# Designing a nanobody against a tail fibre assembly protein

The target is a lambda gpK-type virus tail fibre assembly protein from Pseudomonas, or possibly one domain of it.

Target sequence: MSIDWSQLITKAMKEAAAAAARLTEAQALLKSRNEAAAAQIARIQDRIDTLGYGIDSGEATTEDEAEQQVLLGNVKQWKAYKFSLGKVSAQSSWPAAIEWPVQPAVPLIAADPGIPVDSLKLADRPQP

The binder is a 112-residue nanobody.

Starting sequence: EVQLVESGGGLVQAGGSLRLSCVASGIPFDQLLMAWYRQPPGNERDWVATISTTLTRYADSVKGRFTVSRDNAKNTLYLQMNSLEPEDTATYYCWDYLLPIWGQGTLVTVSS

Predicted starting complex, target first:
Amino acid sequence: MSIDWSQLITKAMKEAAAAAARLTEAQALLKSRNEAAAAQIARIQDRIDTLGYGIDSGEATTEDEAEQQVLLGNVKQWKAYKFSLGKVSAQSSWPAAIEWPVQPAVPLIAADPGIPVDSLKLADRPQP
Amino acid sequence: EVQLVESGGGLVQAGGSLRLSCVASGIPFDQLLMAWYRQPPGNERDWVATISTTLTRYADSVKGRFTVSRDNAKNTLYLQMNSLEPEDTATYYCWDYLLPIWGQGTLVTVSS
Repeated sequence: MSIDWSQLITKAMKEAAAAAARLTEAQALLKSRNEAAAAQIARIQDRIDTLGYGIDSGEATTEDEAEQQVLLGNVKQWKAYKFSLGKVSAQSSWPAAIEWPVQPAVPLIAADPGIPVDSLKLADRPQP
Repeated sequence: EVQLVESGGGLVQAGGSLRLSCVASGIPFDQLLMAWYRQPPGNERDWVATISTTLTRYADSVKGRFTVSRDNAKNTLYLQMNSLEPEDTATYYCWDYLLPIWGQGTLVTVSS
């Protein structure tokens, strides 16, 4: 029984290429999730701050205060998630088997430019 | 990596029904905040419906006729459109608030 060294070397090269492709894909996924987390933290924090201005001025409604309390919880979850993302590439199973931290819910923000305010009456005739 | 692909558009007569699909890939689907928008010919994009983990909301112009839903096993967002009117003619887009991103759109034409 003879060993075909050219076939063995070719198999090793194919396996190395597959591993490199998995690493590249894993790095791209991690980058995308970090960017999304940063974007969500910024989005949620901006709304928290805006509601805070209304609370400080005494113009905020009960609904504004309730929204801020929910968002304070949401932003804390998103910050914890982003912190956990920073540990993903240090997993012993990286990049072959990745244990992704659980992404928090993306909150609905009524004043978001892409979502009409919860009063659907305003959305009936969005700005001409 | 992250993609939204709409389908299910076409030509339909007034009073008819269509179901649009939006397949999402590269992200955890069940935690998404997603929406349907539409762009009538020569006009700006209008919000149609929003779905989150806990809520659905609809524009008044479609309330009672359109239903947004999701199938997490298929990573798919749906828009069931009933009692279609010529004013519903538009390119329909799904939207993901995470990154955010748009799909390429699917055309719905409602003839009288």

The site combines helical residues of the target, including Ala36, Gln40, Arg43 and Trp78, with a loop running from Gln103 to Ile115. Numbering is sequential along each chain and follows no antibody scheme. All structures and binding effects here are computed predictions and may be mistaken. Each design makes replacements in the best design so far and is compared with it.

## Design 1

Q: Is the nanobody predicted to be a worse binder after R57K+Y97F?

A: Yes, it binds worse in the model, with no reliable placement. In the starting nanobody, CDR2's Arg57 forms a salt bridge with the target's Asp118, while CDR3's Tyr97 rests on Ile115 and hydrogen-bonds to Gln40 through its backbone. Lysine keeps the charge and phenylalanine the ring, so the guanidinium group or the hydroxyl may matter. The starting design stays.

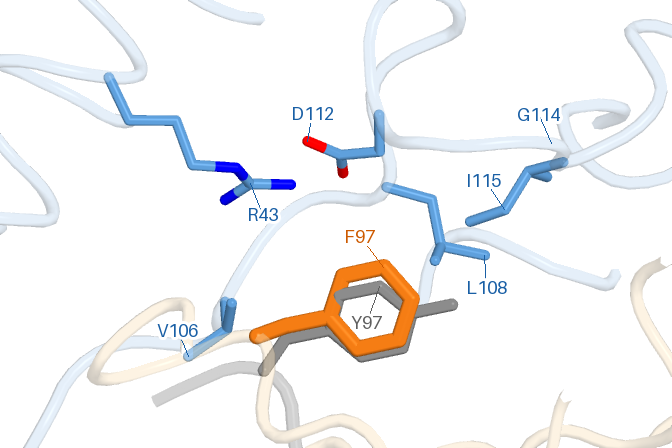
Y97F near the target's Arg43, Val106 and Ile115, with the old side chain gray, the new one orange and target residues blue. Dashes in these pictures mark polar contacts in a single prediction; a bond that most other predictions lack is treated as absent in the text.

## Design 2

Q: With Y97Q+L99Y, is the binder predicted to become less sticky?

A: No, it is predicted to become stickier. The binder shifts, and its Gln97 leaves the target's Ile115 to hydrogen-bond with Gln40 and Arg43 and lie against Val106. An amide plausibly suits these polar partners. Tyr99 covers the target's Ala36 as leucine did, while the binder's Leu98 loses its backbone bond to Gln40. Both replacements carry forward, with neither tested alone.

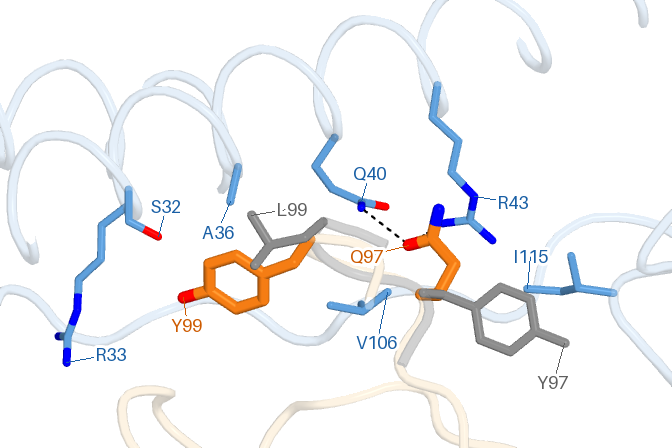
Overlay of Y97Q+L99Y near the target's Ala36, Gln40 and Arg43.

## Design 3

Q: Would you expect L98I+P100Y to loosen the binder's hold?

A: Yes, the predicted hold is far looser, and the binder's position is uncertain. CDR3's Leu98 had nestled among the target's Ala36, Gln40, Trp78 and Val106, while Pro100 had no lasting contact. Isoleucine branches closer to the backbone and may fit poorly, or losing proline may relax the loop. Design 2 stays.

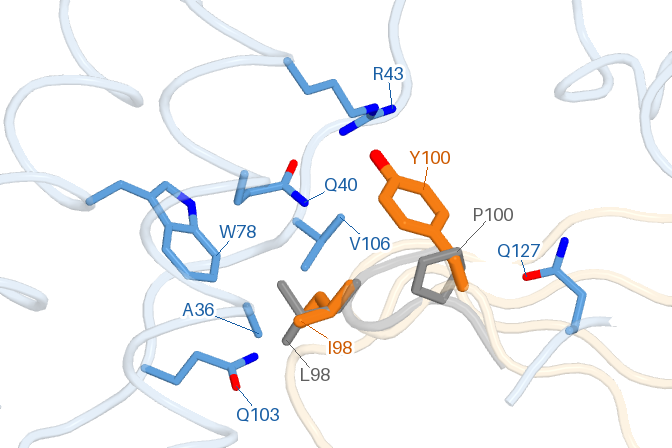
Overlay of L98I+P100Y near the target's Ala36, Gln40 and Trp78.

## Design 4

Q: Does P28T+M34L weaken or strengthen the modelled grip?

A: It strengthens it. In CDR1, Pro28 lay against the target's Gln103, which Thr28 only grazes, and neither residue at position 34 makes steady contact. The contacts do not explain the gain. This becomes the best design so far.

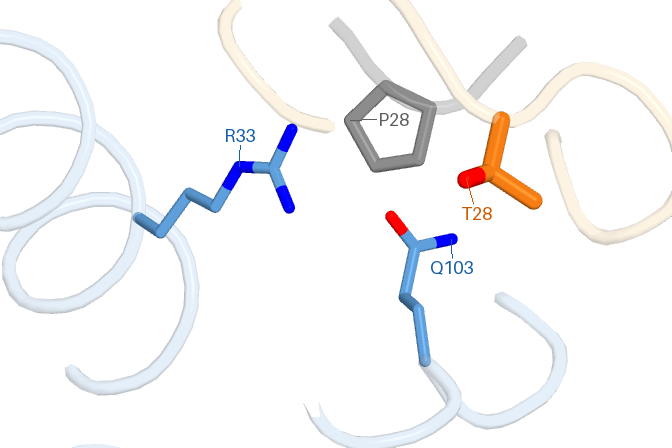
P28T beside the target's Arg33 and Gln103.

## Design 5

Q: Does L33V+Y99N compromise predicted binding?

A: Yes, severely, and no dependable complex emerges. The binder's Leu33, in CDR1, had rested on the target's Val106 and Leu108, and its Tyr99 on Ala36. Both replacements are smaller and may leave these nonpolar surfaces uncovered. Design 4 stays.

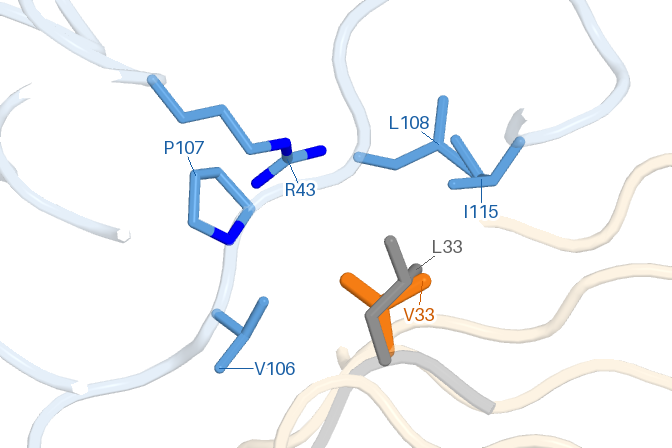
Overlay of L33V near the target's Val106 and Leu108.

## Design 6

Q: Is the nanobody predicted to be a worse binder after L33F+S52T?

A: Yes, far worse, with no trustworthy placement. The binder's Leu33 sits against the target's Val106 and Leu108, which CDR2's Ser52 just brushes. Phenylalanine is hydrophobic too, so shape may matter, although threonine also adds bulk nearby. Neither replacement is kept.

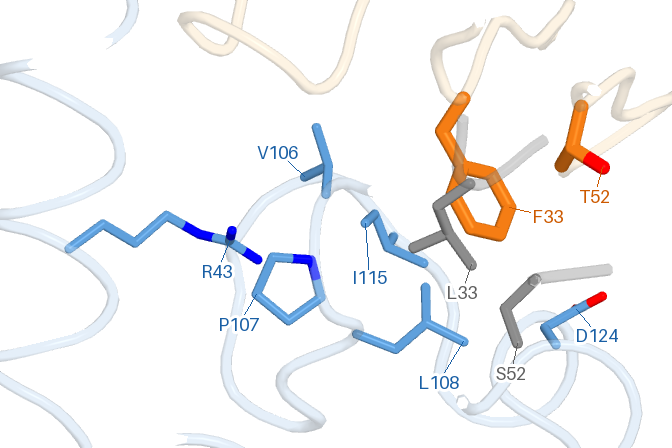
L33F+S52T near the target's Val106, Pro107 and Leu108.

## Design 7

Q: With L33E+S52G, does the modelled binder become less sticky?

A: Yes, much less sticky, and its position is unresolved. Glutamate puts a charge where the binder's leucine met the target's nonpolar Val106 and Leu108, which may be costly. Glycine removes serine's light contact with the same patch. Design 4 stays.

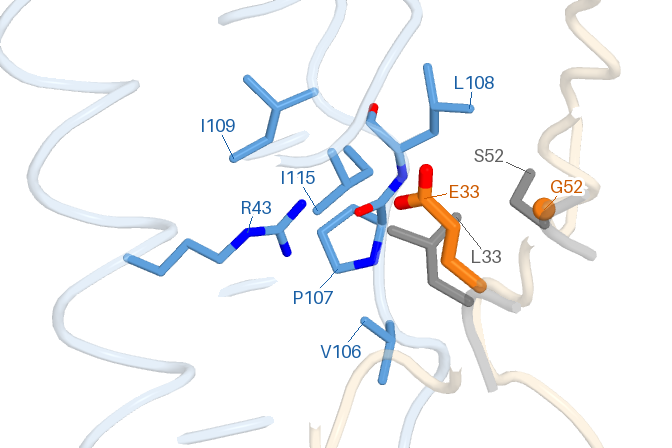
Overlay of L33E+S52G near the target's Arg43, Val106 and Leu108.

## Design 8

Q: Would you expect L33K+S52A to loosen the hold?

A: Yes, the predicted hold loosens greatly, leaving no convincing complex. Lysine brings a positive charge to the target's Val106 and Leu108, near its positive Arg43, and alanine removes the binder's Ser52 hydroxyl. Either charge at position 33 seems a poor substitute for leucine, though neither is tested alone. Both replacements are dropped.

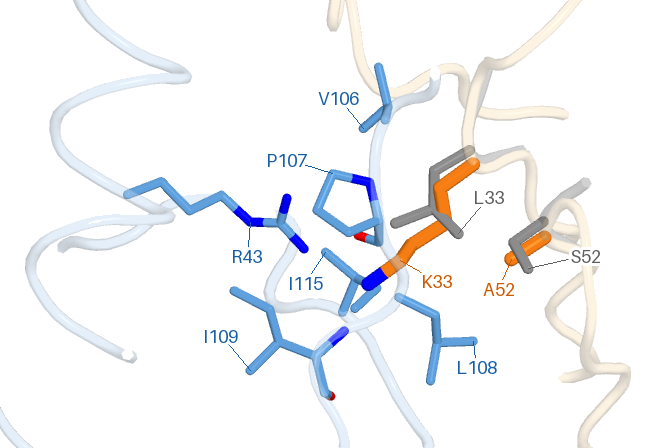
Overlay of L33K+S52A near the target's Arg43, Val106 and Leu108.

## Design 9

Q: Does L32F+L98Y weaken or strengthen the predicted grip?

A: It weakens it sharply, and the binder cannot be placed reliably. CDR1's Leu32 had skimmed the target's Gln103 and Val106, while Leu98 met those residues along with Ala36, Gln40 and Trp78. Adding aromatic rings at both positions may crowd this space. Design 4 stays.

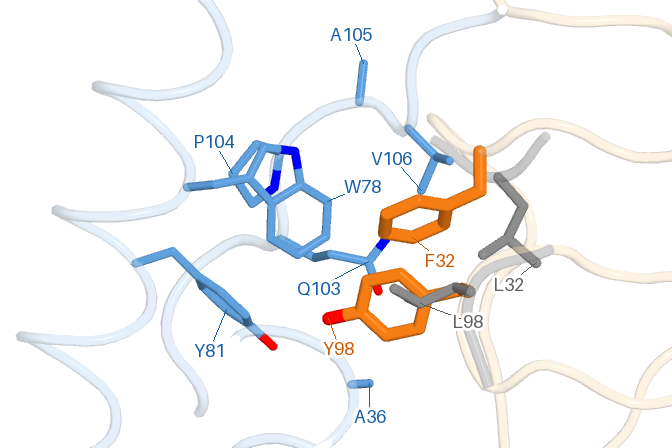
Overlay of L32F+L98Y near the target's Trp78, Gln103 and Val106.

## Design 10

Q: Does L98I+Y99K compromise binding in the model?

A: Yes, badly, with no clear binding position. Isoleucine again reshapes the binder's contact beside the target's Trp78. Lysine swaps the ring over the target's Ala36 for a positive charge near Arg33. Either could be responsible, and neither is kept.

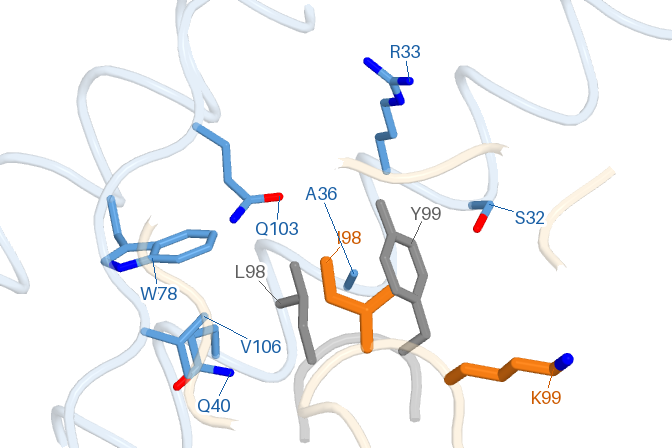
Overlay of L98I+Y99K near the target's Arg33, Ala36 and Trp78.

## Design 11

Q: Is the nanobody predicted to be a worse binder after T50D+Y99F?

A: Yes, much worse, and its placement is doubtful. CDR2's Thr50 had lightly touched the target's Leu108 and Pro113, unpromising neighbours for aspartate's charge. Phenylalanine keeps the ring that covered the target's Ala36, so the aspartate is a plausible cause, but the lost hydroxyl cannot be ruled out. Design 4 stays.

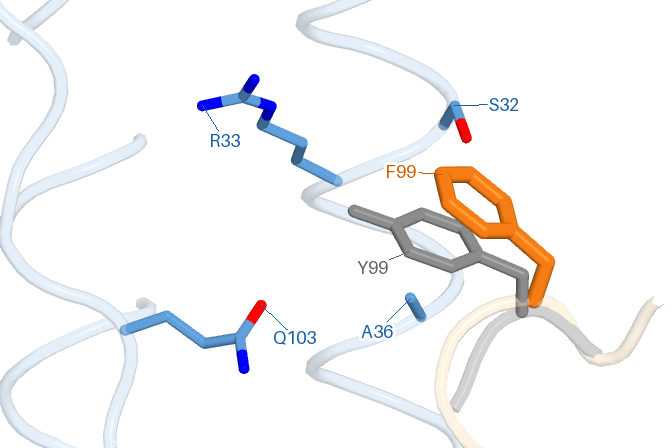
Overlay of Y99F near the target's Ser32, Arg33 and Ala36.

## Design 12

Q: With T28M+R57Y, is the binder predicted to become less sticky?

A: Yes, far less sticky in the prediction. Where Thr28 grazed the target's Gln103, Met28 lies against Arg33, Trp100 and Gln103. Tyr57 rests on the target's Leu108, as Arg57 does by this stage.

The binder shifts, however. Its Gln31 loses a hydrogen bond to the target's Ala105 backbone, its Leu98 leaves Gln103, and its Trp47 trades Pro113 for Pro116. These losses may outweigh the new contacts, which include a bond from the binder's Gln97 to Arg43. Design 4 stays.

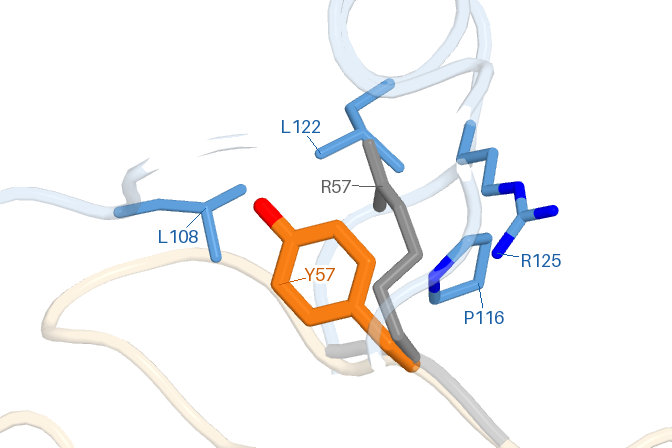
Overlay of R57Y near the target's Leu108 and Pro116.

## Design 13

Q: Would you expect T50M+Y99H to loosen the hold?

A: Yes, the computed hold is far looser, with no settled position. Methionine may be too long where the binder's Thr50 brushed the target's Leu108 and Pro113. Histidine offers the target's Ala36 a smaller, more polar ring than tyrosine. Neither replacement carries forward.

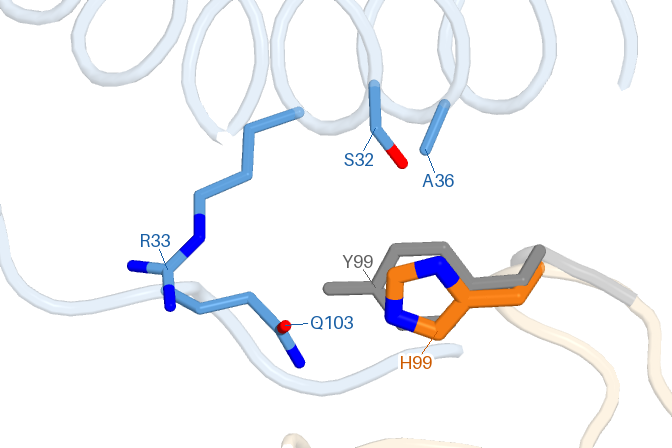
Overlay of Y99H near the target's Ser32, Arg33 and Ala36.

## Design 14

Q: Does L33F+Y99N weaken or strengthen the modelled grip?

A: It weakens it greatly, and no credible complex forms. The binder's side chain against the target's Val106 and Leu108 grows, while the one over Ala36 shrinks. Each replacement has already appeared in another poorly scoring pair, so the cause remains open. Design 4 stays.

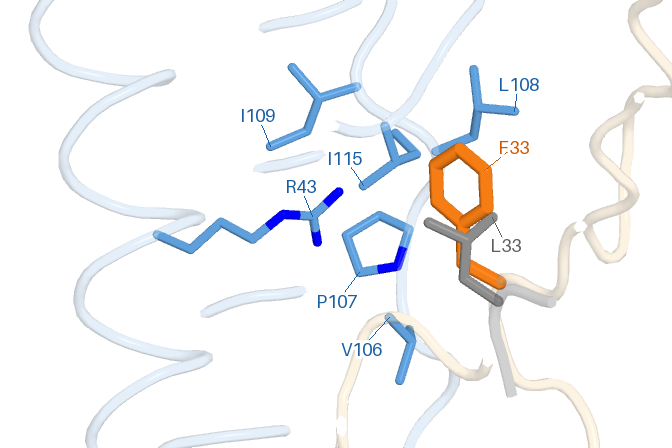
Overlay of L33F near the target's Val106, Leu108 and Ile115.

## Design 15

Q: Does L33F+S52R compromise predicted binding?

A: Yes, heavily, leaving the binder's position uncertain. A ring and a long, charged side chain replace the leucine and serine facing the target's Val106 and Leu108. Crowding is a reasonable guess, and neither replacement is kept.

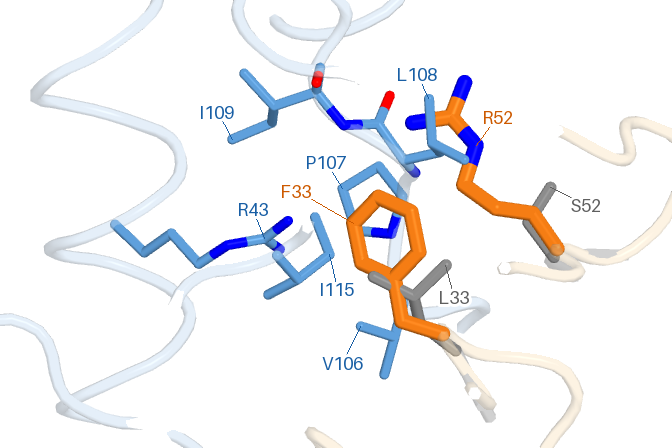
Overlay of L33F+S52R near the target's Arg43, Val106 and Leu108.

## Design 16

Q: Is the nanobody predicted to be a worse binder after Q31N+P100K?

A: No, it is predicted to bind better. In CDR1, Gln31 hydrogen-bonded to the target's Ala105 backbone, and the shorter Asn31 bonds to the Gln103 backbone instead. It keeps the contacts with Pro104 and Ala105 and the backbone-to-backbone bond with Val106.

Unlike proline, the binder's Lys100 just reaches the target's Asp118, a possibly helpful opposite charge. The binder's Leu55 also gains contact with Leu108. Either replacement may contribute, and this becomes the best design so far.

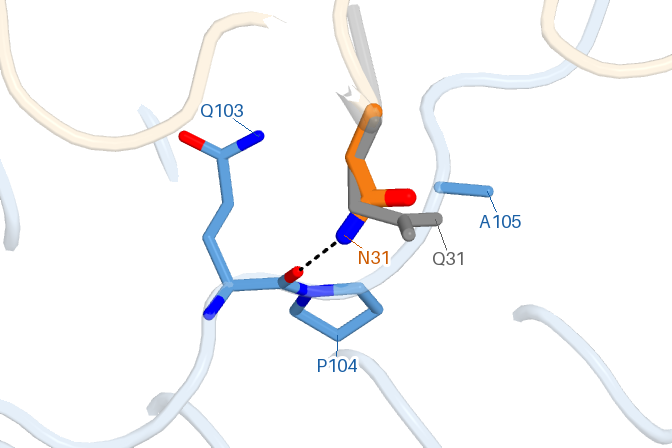
Q31N beside the target's Gln103, Pro104 and Ala105.

## Design 17

Q: With N31T+R57N, does the modelled binder become less sticky?

A: Yes, much less sticky, with no reliable placement. Threonine lacks the amide that glutamine and asparagine offer the target's loop backbone, and may not reach it. Asn57 is shorter than the arginine that lay along the target's Leu108. Design 16 stays.

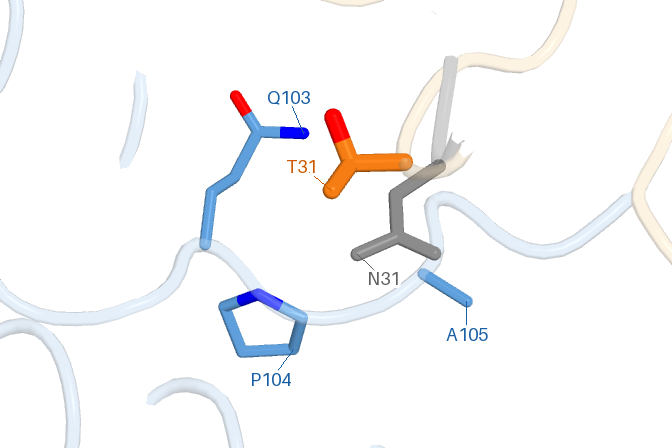
Overlay of N31T near the target's Gln103, Pro104 and Ala105.

## Design 18

Q: Would you expect L33V+S52R to loosen the hold?

A: Yes, the predicted hold is much looser, and the complex is unresolved. Valine may fall short of the target's Val106 and Leu108, while arginine brings bulk and charge where the binder's serine only skimmed them. Both replacements are dropped.

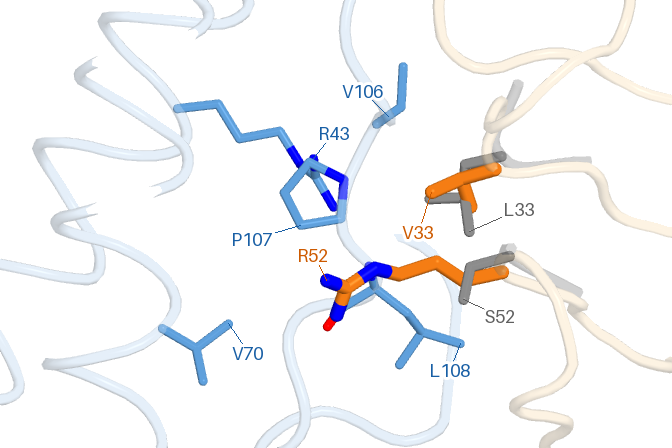
Overlay of L33V+S52R near the target's Arg43, Val106 and Leu108.

## Design 19

Q: Does I27Q+L33E weaken or strengthen the predicted grip?

A: It weakens it. CDR1's Ile27 had leaned on the target's Arg33, whereas Gln27 only brushes Arg33 and Gln103. With the binder shifted, Glu33 keeps leucine's contacts with the target's Val106 and Leu108, forms a salt bridge with Arg43 and hydrogen-bonds to the Leu108 backbone. The binder's Gln97 also gains a bond to Arg43. These bonds may not repay the cost of shielding a charge from water and losing isoleucine's contact. Design 16 stays.

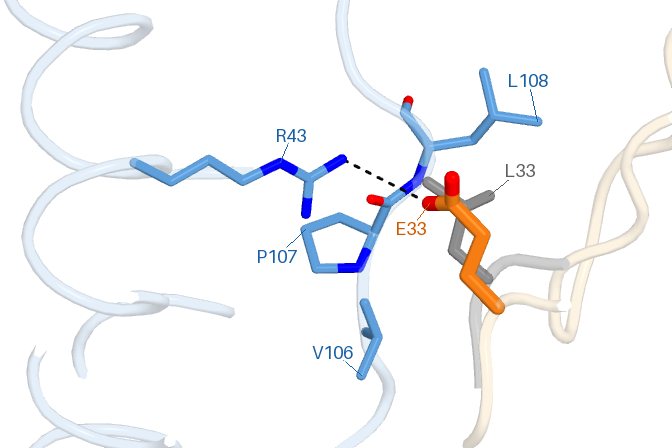
L33E beside the target's Arg43, Val106 and Leu108.

## What this target wants from a binder

The best overall is design 16, carrying P28T+Q31N+M34L+Y97Q+L99Y+P100K. It is predicted to bind far better than the starting nanobody, with moderate confidence in the interface.

Final sequence: EVQLVESGGGLVQAGGSLRLSCVASGITFDNLLLAWYRQPPGNERDWVATISTTLTRYADSVKGRFTVSRDNAKNTLYLQMNSLEPEDTATYYCWDQLYKIWGQGTLVTVSS

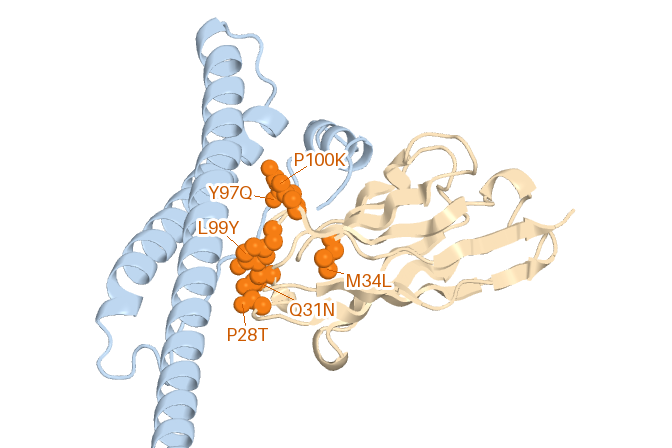
The final complex, with the target pale blue, the binder pale orange and side chains that differ from the start as orange spheres.

The predictions favor leucine at binder position 33, against the target's Val106 and Leu108, and at position 98, among Ala36, Gln40, Trp78, Gln103 and Val106. They favor amides where hydrogen-bonding partners lie: the binder's Asn31 along the target's loop backbone, and Gln97 beside Gln40 and Arg43.

Around this core, the favored binder sets Tyr99 over the target's Ala36 and Ile27 against Arg33. Its Thr50, Leu55 and Arg57 surround Leu108, and its framework Tyr37 and Trp47 meet Ile115. The binder's Glu44 remains near the target's like-charged Asp124, an untested possible liability.

The predictions argue against resizing or charging position 33, reshaping position 98, and replacing Thr50, Ser52, Arg57 or Tyr99 with the alternatives tried. Every replacement comes in a pair, so these preferences are inferences, and extra contacts alone do not ensure stronger predicted binding.